The target is the pentacotripeptide-repeat region of a PRORP domain-containing protein from Mesangiospermae: MKTRGVSPTAVTYSALMHGLCSVGQVEEAKIVLNEMRESRLQMNVICYTILIDGYCKIGKMNEARNIFEEMCAGGLRPNKITYTALMQGYCKIGNQSEATKLLDEMVANGVDPDRITYNTLMSGFSSEGRMDEAFKISDQMSERGLVLDEVSYTTLVDGMSSVRHRKEAASTLRGTMNDDGGT

The starting design is a 65-residue minibinder: SNEKLKKLLKELIELFIEFKEDFIEEVEEADDDEESEEEIEESAKFLISMKRFMKRLMSQLRQQQ

Structure prediction before any mutation:
């Protein structure tokens, strides 16, 4: 039975891959994708995105990028979920430069970023204390007509609070707080 | 939600005051060299961004009333 142009066999492979990724067996999910391809099943964005997300969640970003490139080379177009998964993965490993490049690629390919996209990038920069970049992302979000939500504001305020705490810790370490000990 | 944004604004104002006080001390204690000037410029940009962010949140709260 076909309900959305996706065969029941492709839906079965996607469900299996999702289950494997959810328990961290991402290499097994890759084997399933290869079996699907060798069986000449019509490949779809969903199967590739599941595997990409699986690699991103275990921090294997080179593997995730390779799967993304295979997807594109096969004529499939990444969607919003695909790009966001890669961005989240790059942010987790501290590679916000690559996450920002993906935002530019997403826009250039006509895939409209949404609040989740921008909040993901803001969170990545904010967690590293790179607040100038986080503010630039918030400006881009506003320029596209997306209103900052509670997640956006919490993310930026938490980042600013963390920067403040790091400055206080650094000042204490330098010993500037005990200037009257010689008197 | 409106209550959460108001709490966030209060927190942001307190942070801004703390960063502004640190900035004033930084300027008063600064040496006349390029490294000190760059640090002051970076701190000033951060304060400007915080002030712009506060104005955005205040405007958003007014629109929800």
């Amino acid at each position: 039975m076909k309900t959305r142009g996706v065969s029941p066999t492709a839906v079965t492979y996607s469900a299996l891959m999702h289950g494997l990724c959810s328990v961290g067996q991402v290499e097994e999910a890759k084997i399933v994708l290869n079996e699907m391809r060798e069986s000449r099943l019509q490949m779809n964005v969903i199967c590739y995105t599941i595997l990409i997300d699986g690699y991103c969640k275990i921090g294997k970003m080179n593997e995730a990028r390779n799967i993304f490139e295979e997807m594109c080379a096969g004529g499939l177009r990444p969607n919003k979920i695909t790009y966001t998964a890669l961005m989240q993965g790059y942010c987790k490993i501290g590679n916000q430069s690559e996450a920002t490049k993906l935002l530019d690629e997403m826009v250039a390919n006509g895939v409209d970023p949404d609040r989740i996209t921008y909040n993901t990038l803001m969170s990545g920069f904010s967690s590293e204390g790179r607040m100038d970049e986080a503010f630039k992302i918030s400006d881009q979000m506003s320029e596209r007509g997306l209103v900052l939500d509670e997640v956006s504001y919490t993310t930026l305020v938490d980042g600013m609070s963390s920067v403040r705490h790091r400055k206080e810790a650094a000042s204490t370490l330098r010993g500037t707080m005990n200037d009257d000990g010689g008197t | 939600s409106n209550e959460k944004l108001k709490k966030l604004l209060k927190e942001l104002i307190e942070l801004f005051i703390e960063f502004k006080e640190d900035f004033i001390e930084e300027v008063e204690e600064a040496d006349d060299d390029e490294e000190s000037e760059e640090e002051i410029e970076e701190s000033a940009k951060f304060l400007i961004s915080m002030k712009r962010f506060m104005k955005r949140l205040m405007s958003q709260l007014r629109q929800q009333q």

The binder's two helices lie across a largely nonpolar patch formed by the target's F135, Y153, V157 and M160, bordered by charged D139, E150, D158, R164 and K167. Below, residues numbered above 130 belong to the target and all others to the binder. Structures and binding effects are computed estimates, with no experimental test behind them. Each round modifies the parent, meaning the best design so far.

Round 1. Is the Q60→N variant predicted to be a stronger binder than the parent, or a weaker one?

Result: Neither; it is predicted to bind about equivalently, and the parent stays. The shorter amide on helix 2 gives up packing on V147 and a hydrogen bond to Y153. It still packs on Y153 and hydrogen-bonds to the L148 backbone, which may be enough.

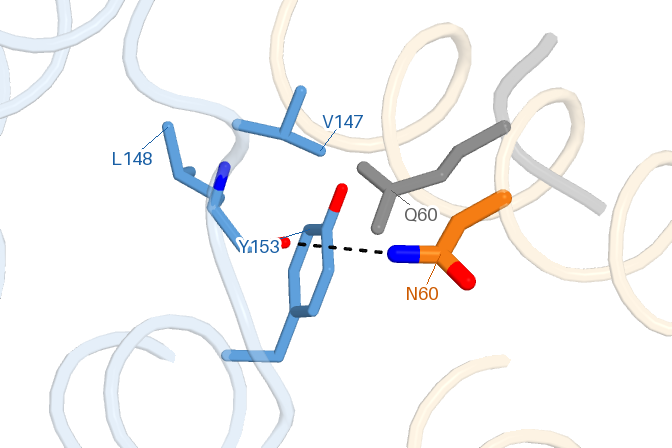
Q60→N beside target V147, L148 and Y153, with the old side chain gray, the new one orange and target residues blue. The close-ups each come from a single predicted structure, whose polar contacts are dashed; the text counts only contacts that most of the models share.

Round 2. Does the variant with L8→Y and R52→N lose predicted affinity for the target?

Result: Yes, a great deal. In the parent, L8 on helix 1 nestles against Y153, T154 and V157, while R52 on helix 2 pairs with D139. The variant cannot be placed reliably on the target. Tyrosine may be too bulky, and asparagine cannot form a salt bridge, but their effects are inseparable here.

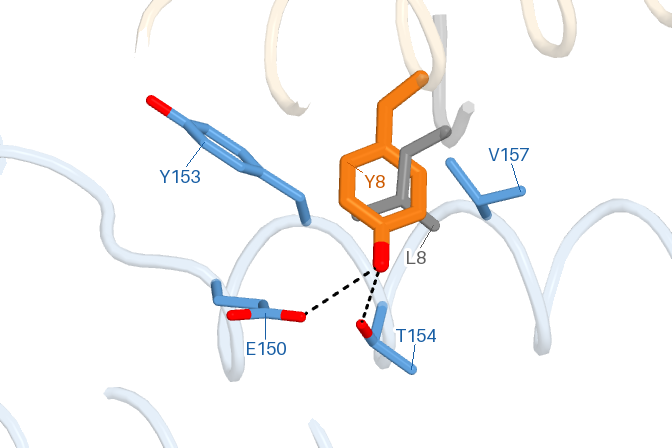
L8→Y with target E150, Y153, T154 and V157.

Round 3. Should the S49→I variant be considered a predicted downgrade from the parent?

Result: No, essentially a lateral move, so serine stays. Both side chains rest on F135 from helix 2, and the larger one finds no new partner.

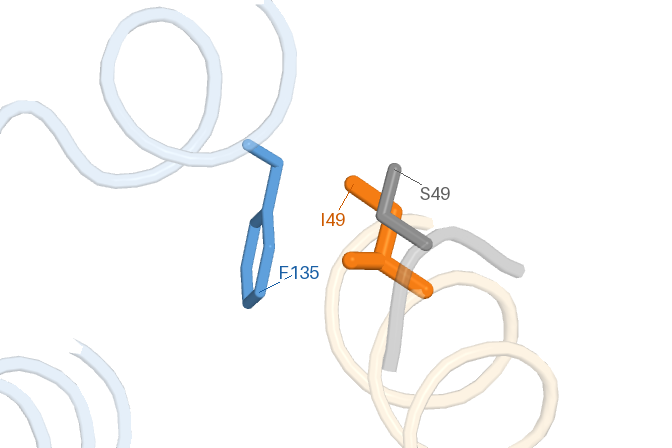
S49→I with target F135.

Round 4. Is modelled binding worse or better with L12→F and L57→K?

Result: Far worse. The parent's L12 lies against M160 and its L57 against Y153, whereas the variant has no dependable bound structure. Extra bulk on helix 1 or a charge in helix 2's nonpolar face could be responsible.

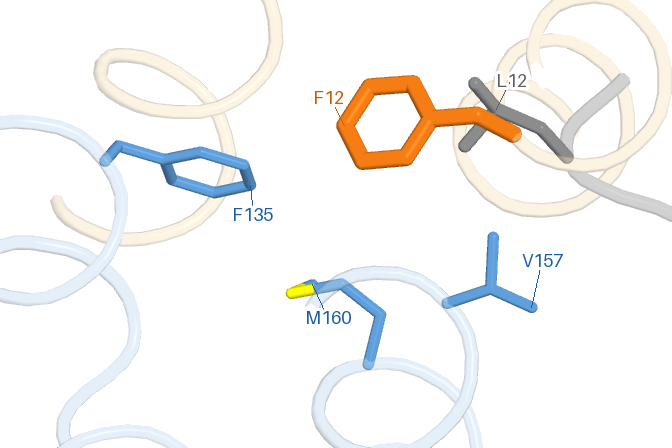
L12→F with target F135, V157 and M160.

Round 5. Does the E11→R variant retain, exceed or fall short of the parent's predicted binding?

Result: It exceeds it and becomes the parent. On helix 1, E11 packs on V157 but holds a negative charge near D158. Arginine keeps the packing and turns that likely repulsion into a salt bridge, the probable source of the gain. L5 also picks up contact with E150.

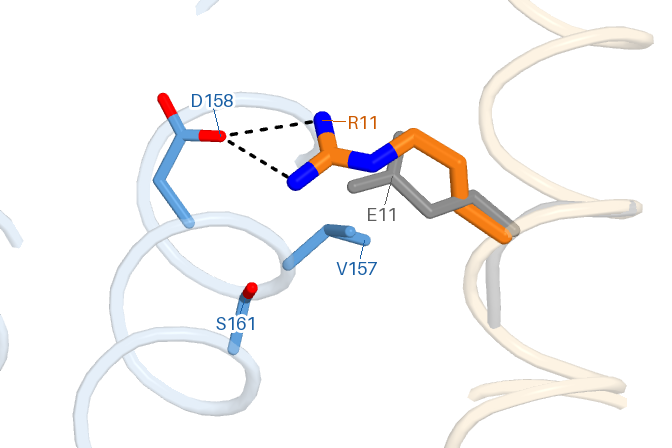
E11→R with target V157, D158 and S161.

Round 6. With R11→I and R56→I, is the binder expected to hold the target more tightly than the parent does?

Result: No, less tightly. I11 still covers V157 but cannot pair with D158. On helix 2, R56 bridges to D139, hydrogen-bonds to S138 and packs on L148, while I56 only grazes Y153. Losing both charge pairs plausibly hurts, though the share of each is unknown.

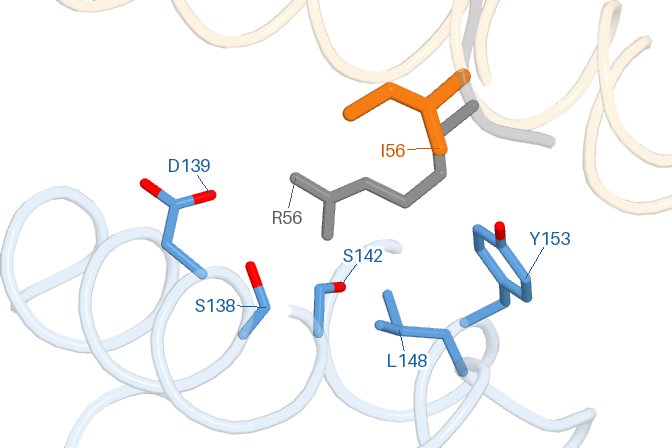
R56→I with target S138, D139, S142, L148 and Y153.

Round 7. Which better describes the variant with F19→Y and Q60→E: a stronger predicted binder than the parent, or a weaker one?

Result: A weaker one. On helix 1, Y19 keeps phenylalanine's contact with R164 but trades V163 packing for a hydrogen bond to the M160 backbone. E60 merely brushes V147 and Y153 and loses glutamine's hydrogen bonds, as suits a carboxylate that cannot donate them. Either replacement could carry the cost.

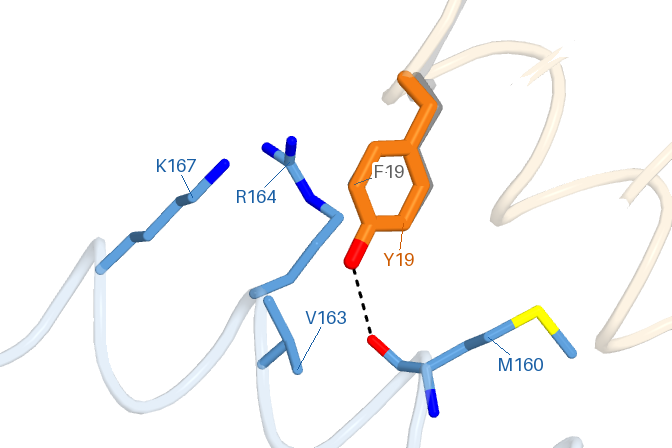
F19→Y with target M160, V163, R164 and K167.

Round 8. Do L8→Y and L15→Y together cost predicted affinity?

Result: Yes, heavily. These helix 1 leucines meet the target around V157 and at S161, respectively, and with two tyrosines no trustworthy binding arrangement emerges. Crowding is plausible. Both variants containing Y8 fare badly, but each carries a second replacement.

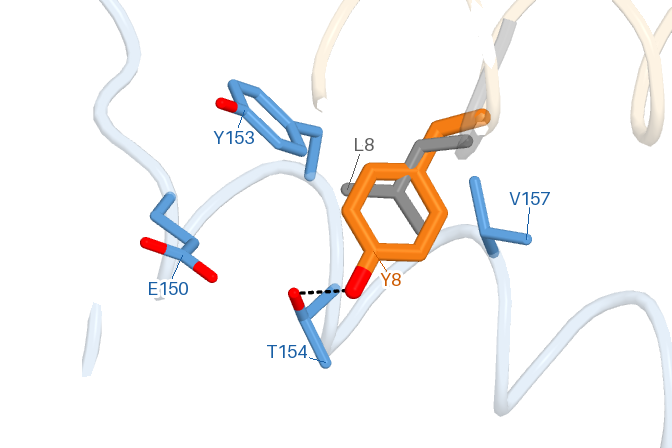
L8→Y with target E150, Y153, T154 and V157.

Round 9. Is S49→G a downgrade from the parent in the models?

Result: Yes, a downgrade. Glycine hardly reaches F135, where serine packs, and it tends to destabilize helices. Since isoleucine is tolerated, this position seems to need a side chain without being particular about its size.

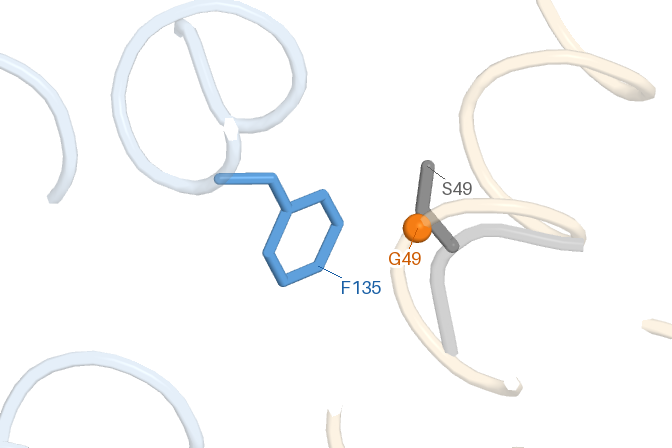
S49→G with target F135.

Round 10. Is predicted binding worse or better with L15→Y alone?

Result: Far worse. Tyrosine touches S161 just as leucine does, and Q60 loses contact with V147. These small differences do not explain so large a drop, although this replacement alone could account for the poor showing in round 8.

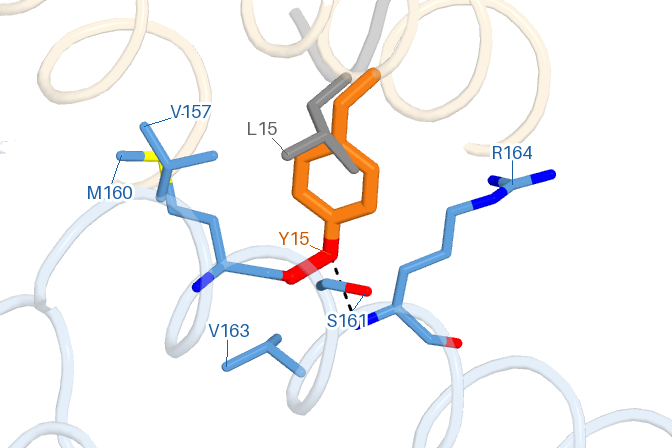
L15→Y with target V157, M160, S161, V163 and R164.

Round 11. Does the variant with R11→M and Q60→F retain, exceed or fall short of the parent's computed binding?

Result: It falls short. M11 keeps the V157 packing without the D158 salt bridge. F60 touches V147 but loses Y153 and the hydrogen bond to the L148 backbone. Nonpolar contact apparently cannot make up for the combined polar losses.

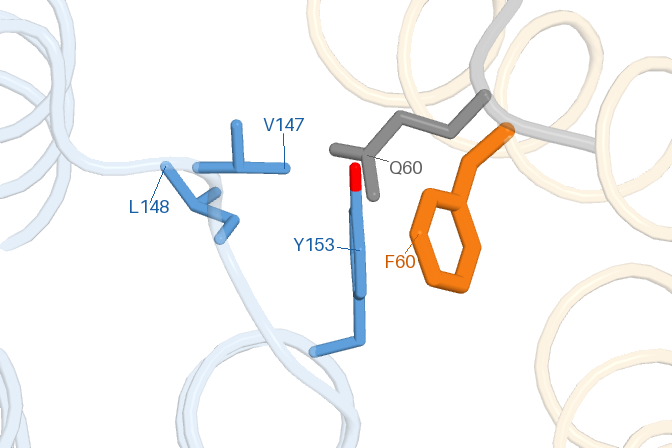
Q60→F with target V147, L148 and Y153.

Round 12. Do L15→M and L57→R make the binder grip more tightly than the parent in the models?

Result: No, far less tightly. M15 adds M160 to its S161 contact, and R57 still lies on Y153. However, L8 leaves T154 and V157, L12 moves from M160 to Y153 and L156, and L5 reaches D149. This suggests that helix 1 shifts out of its seat, through either replacement or both.

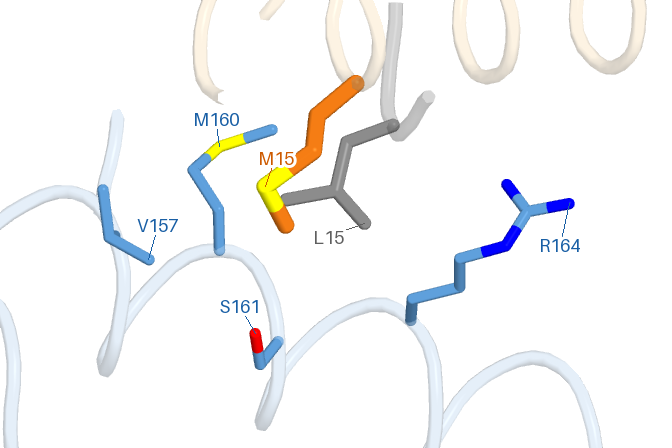
L15→M with target V157, M160, S161 and R164.

Round 13. Is the variant with L8→A and R11→K expected to be a stronger binder than the parent, or a weaker one?

Result: A weaker one. Alanine touches Y153 but no longer reaches T154 or V157. Lysine packs on V157 yet, despite its charge, makes no salt bridge with D158. Q60 also loses its hydrogen bond to Y153. Reduced packing and lost pairing may both contribute.

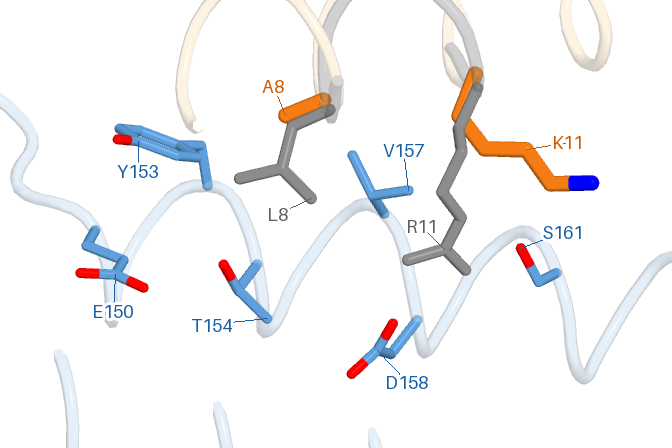
L8→A and R11→K with target E150, Y153, T154, V157, D158 and S161.

Round 14. Does the L57→I variant lose predicted affinity?

Result: Yes, a large amount. Isoleucine still packs on Y153, but elsewhere L5 loses E150, F46 loses F135 and F53 loses L148. Branching close to the backbone may disturb how the helices sit, an inference that the local contact alone cannot support.

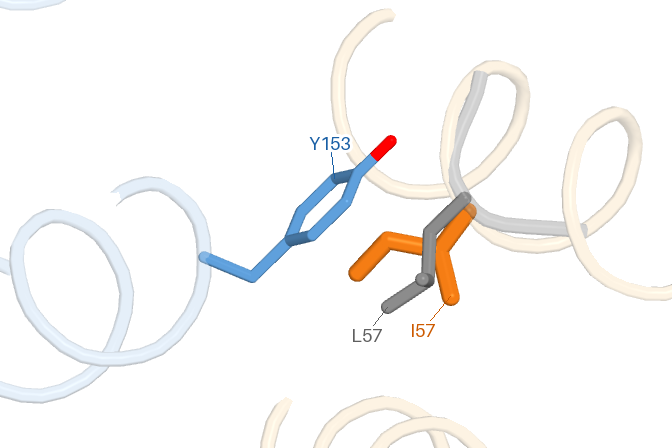
L57→I with target Y153.

Round 15. Should the variant with E18→D and F53→T count as a predicted downgrade?

Result: No, an upgrade, and both replacements pass to the new parent. On helix 1, D18 preserves glutamate's packing and salt bridge with R164. On helix 2, F53 touches L148, Y153, L156 and M160, while T53 keeps only Y153. The contacts do not explain the gain, and neither replacement is tested alone.

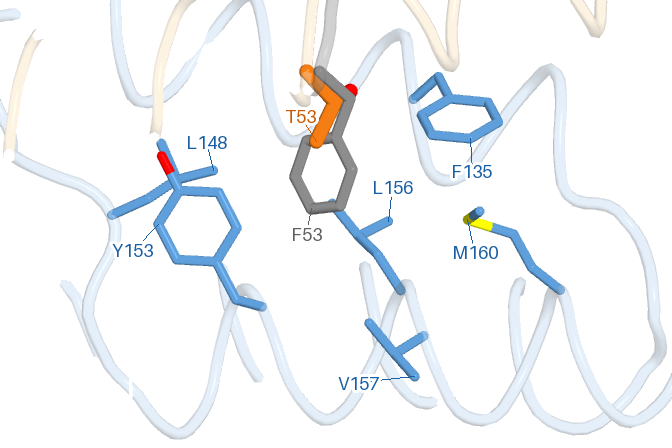
F53→T with target F135, L148, Y153, L156, V157 and M160.

Round 16. Is computed binding worse or better with K7→E and F46→L?

Result: Better, and both are carried forward. Position 7 on helix 1 has no persistent target contact before or after. On helix 2, L46 keeps phenylalanine's contacts with M131 and F135 and adds M160. L15 gains R164 and T53 gains F135, while L12 loses M160. Leucine may fit more snugly, but an indirect effect of the charge reversal remains possible.

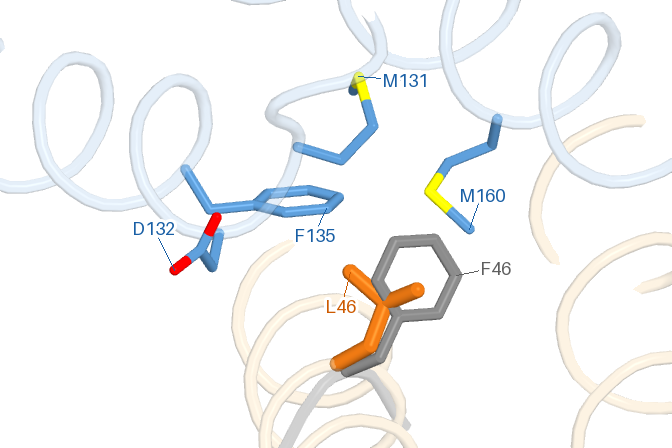
F46→L with target M131, D132, F135 and M160.

The best design overall combines K7→E, E11→R, E18→D, F46→L and F53→T. It has a confidently modelled interface and is predicted to bind far better than the start: SNEKLKELLKRLIELFIDFKEDFIEEVEEADDDEESEEEIEESAKLLISMKRTMKRLMSQLRQQQ

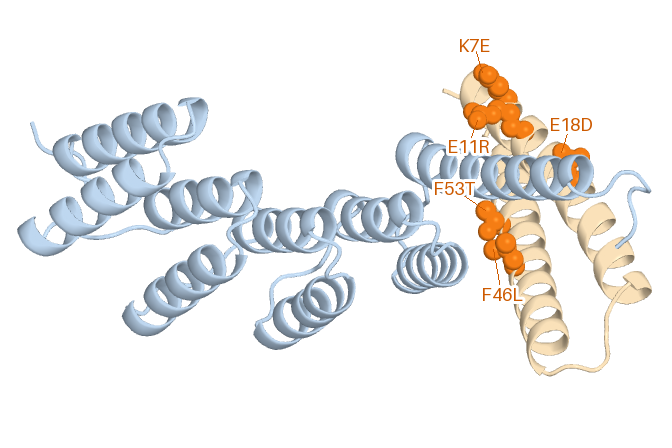
The final complex, with the target pale blue, the binder pale orange and side chains that differ from the start as orange spheres.

The predictions favor a nonpolar center of moderately sized side chains. Binder leucines 8, 12, 15 and 57 cover the target from Y153 to R164, with F19 alongside. L46, S49, M50 and T53 surround F135, with L46 and M50 also reaching M160.

At the rim, the models favor complementary charge, most clearly R11 opposite D158. The best design also pairs R52 and R56 with D139, D22 with R164 and E26 with K167, and keeps an amide at 60 that hydrogen-bonds to the L148 backbone.

The clearest things to avoid are glutamate at 11, tyrosine at 15, glycine at 49 and isoleucine at 57. On evidence from paired replacements only, the predictions also discourage aromatics at 8 and 12, alanine at 8, positive charge at 57 and removal of the rim arginines.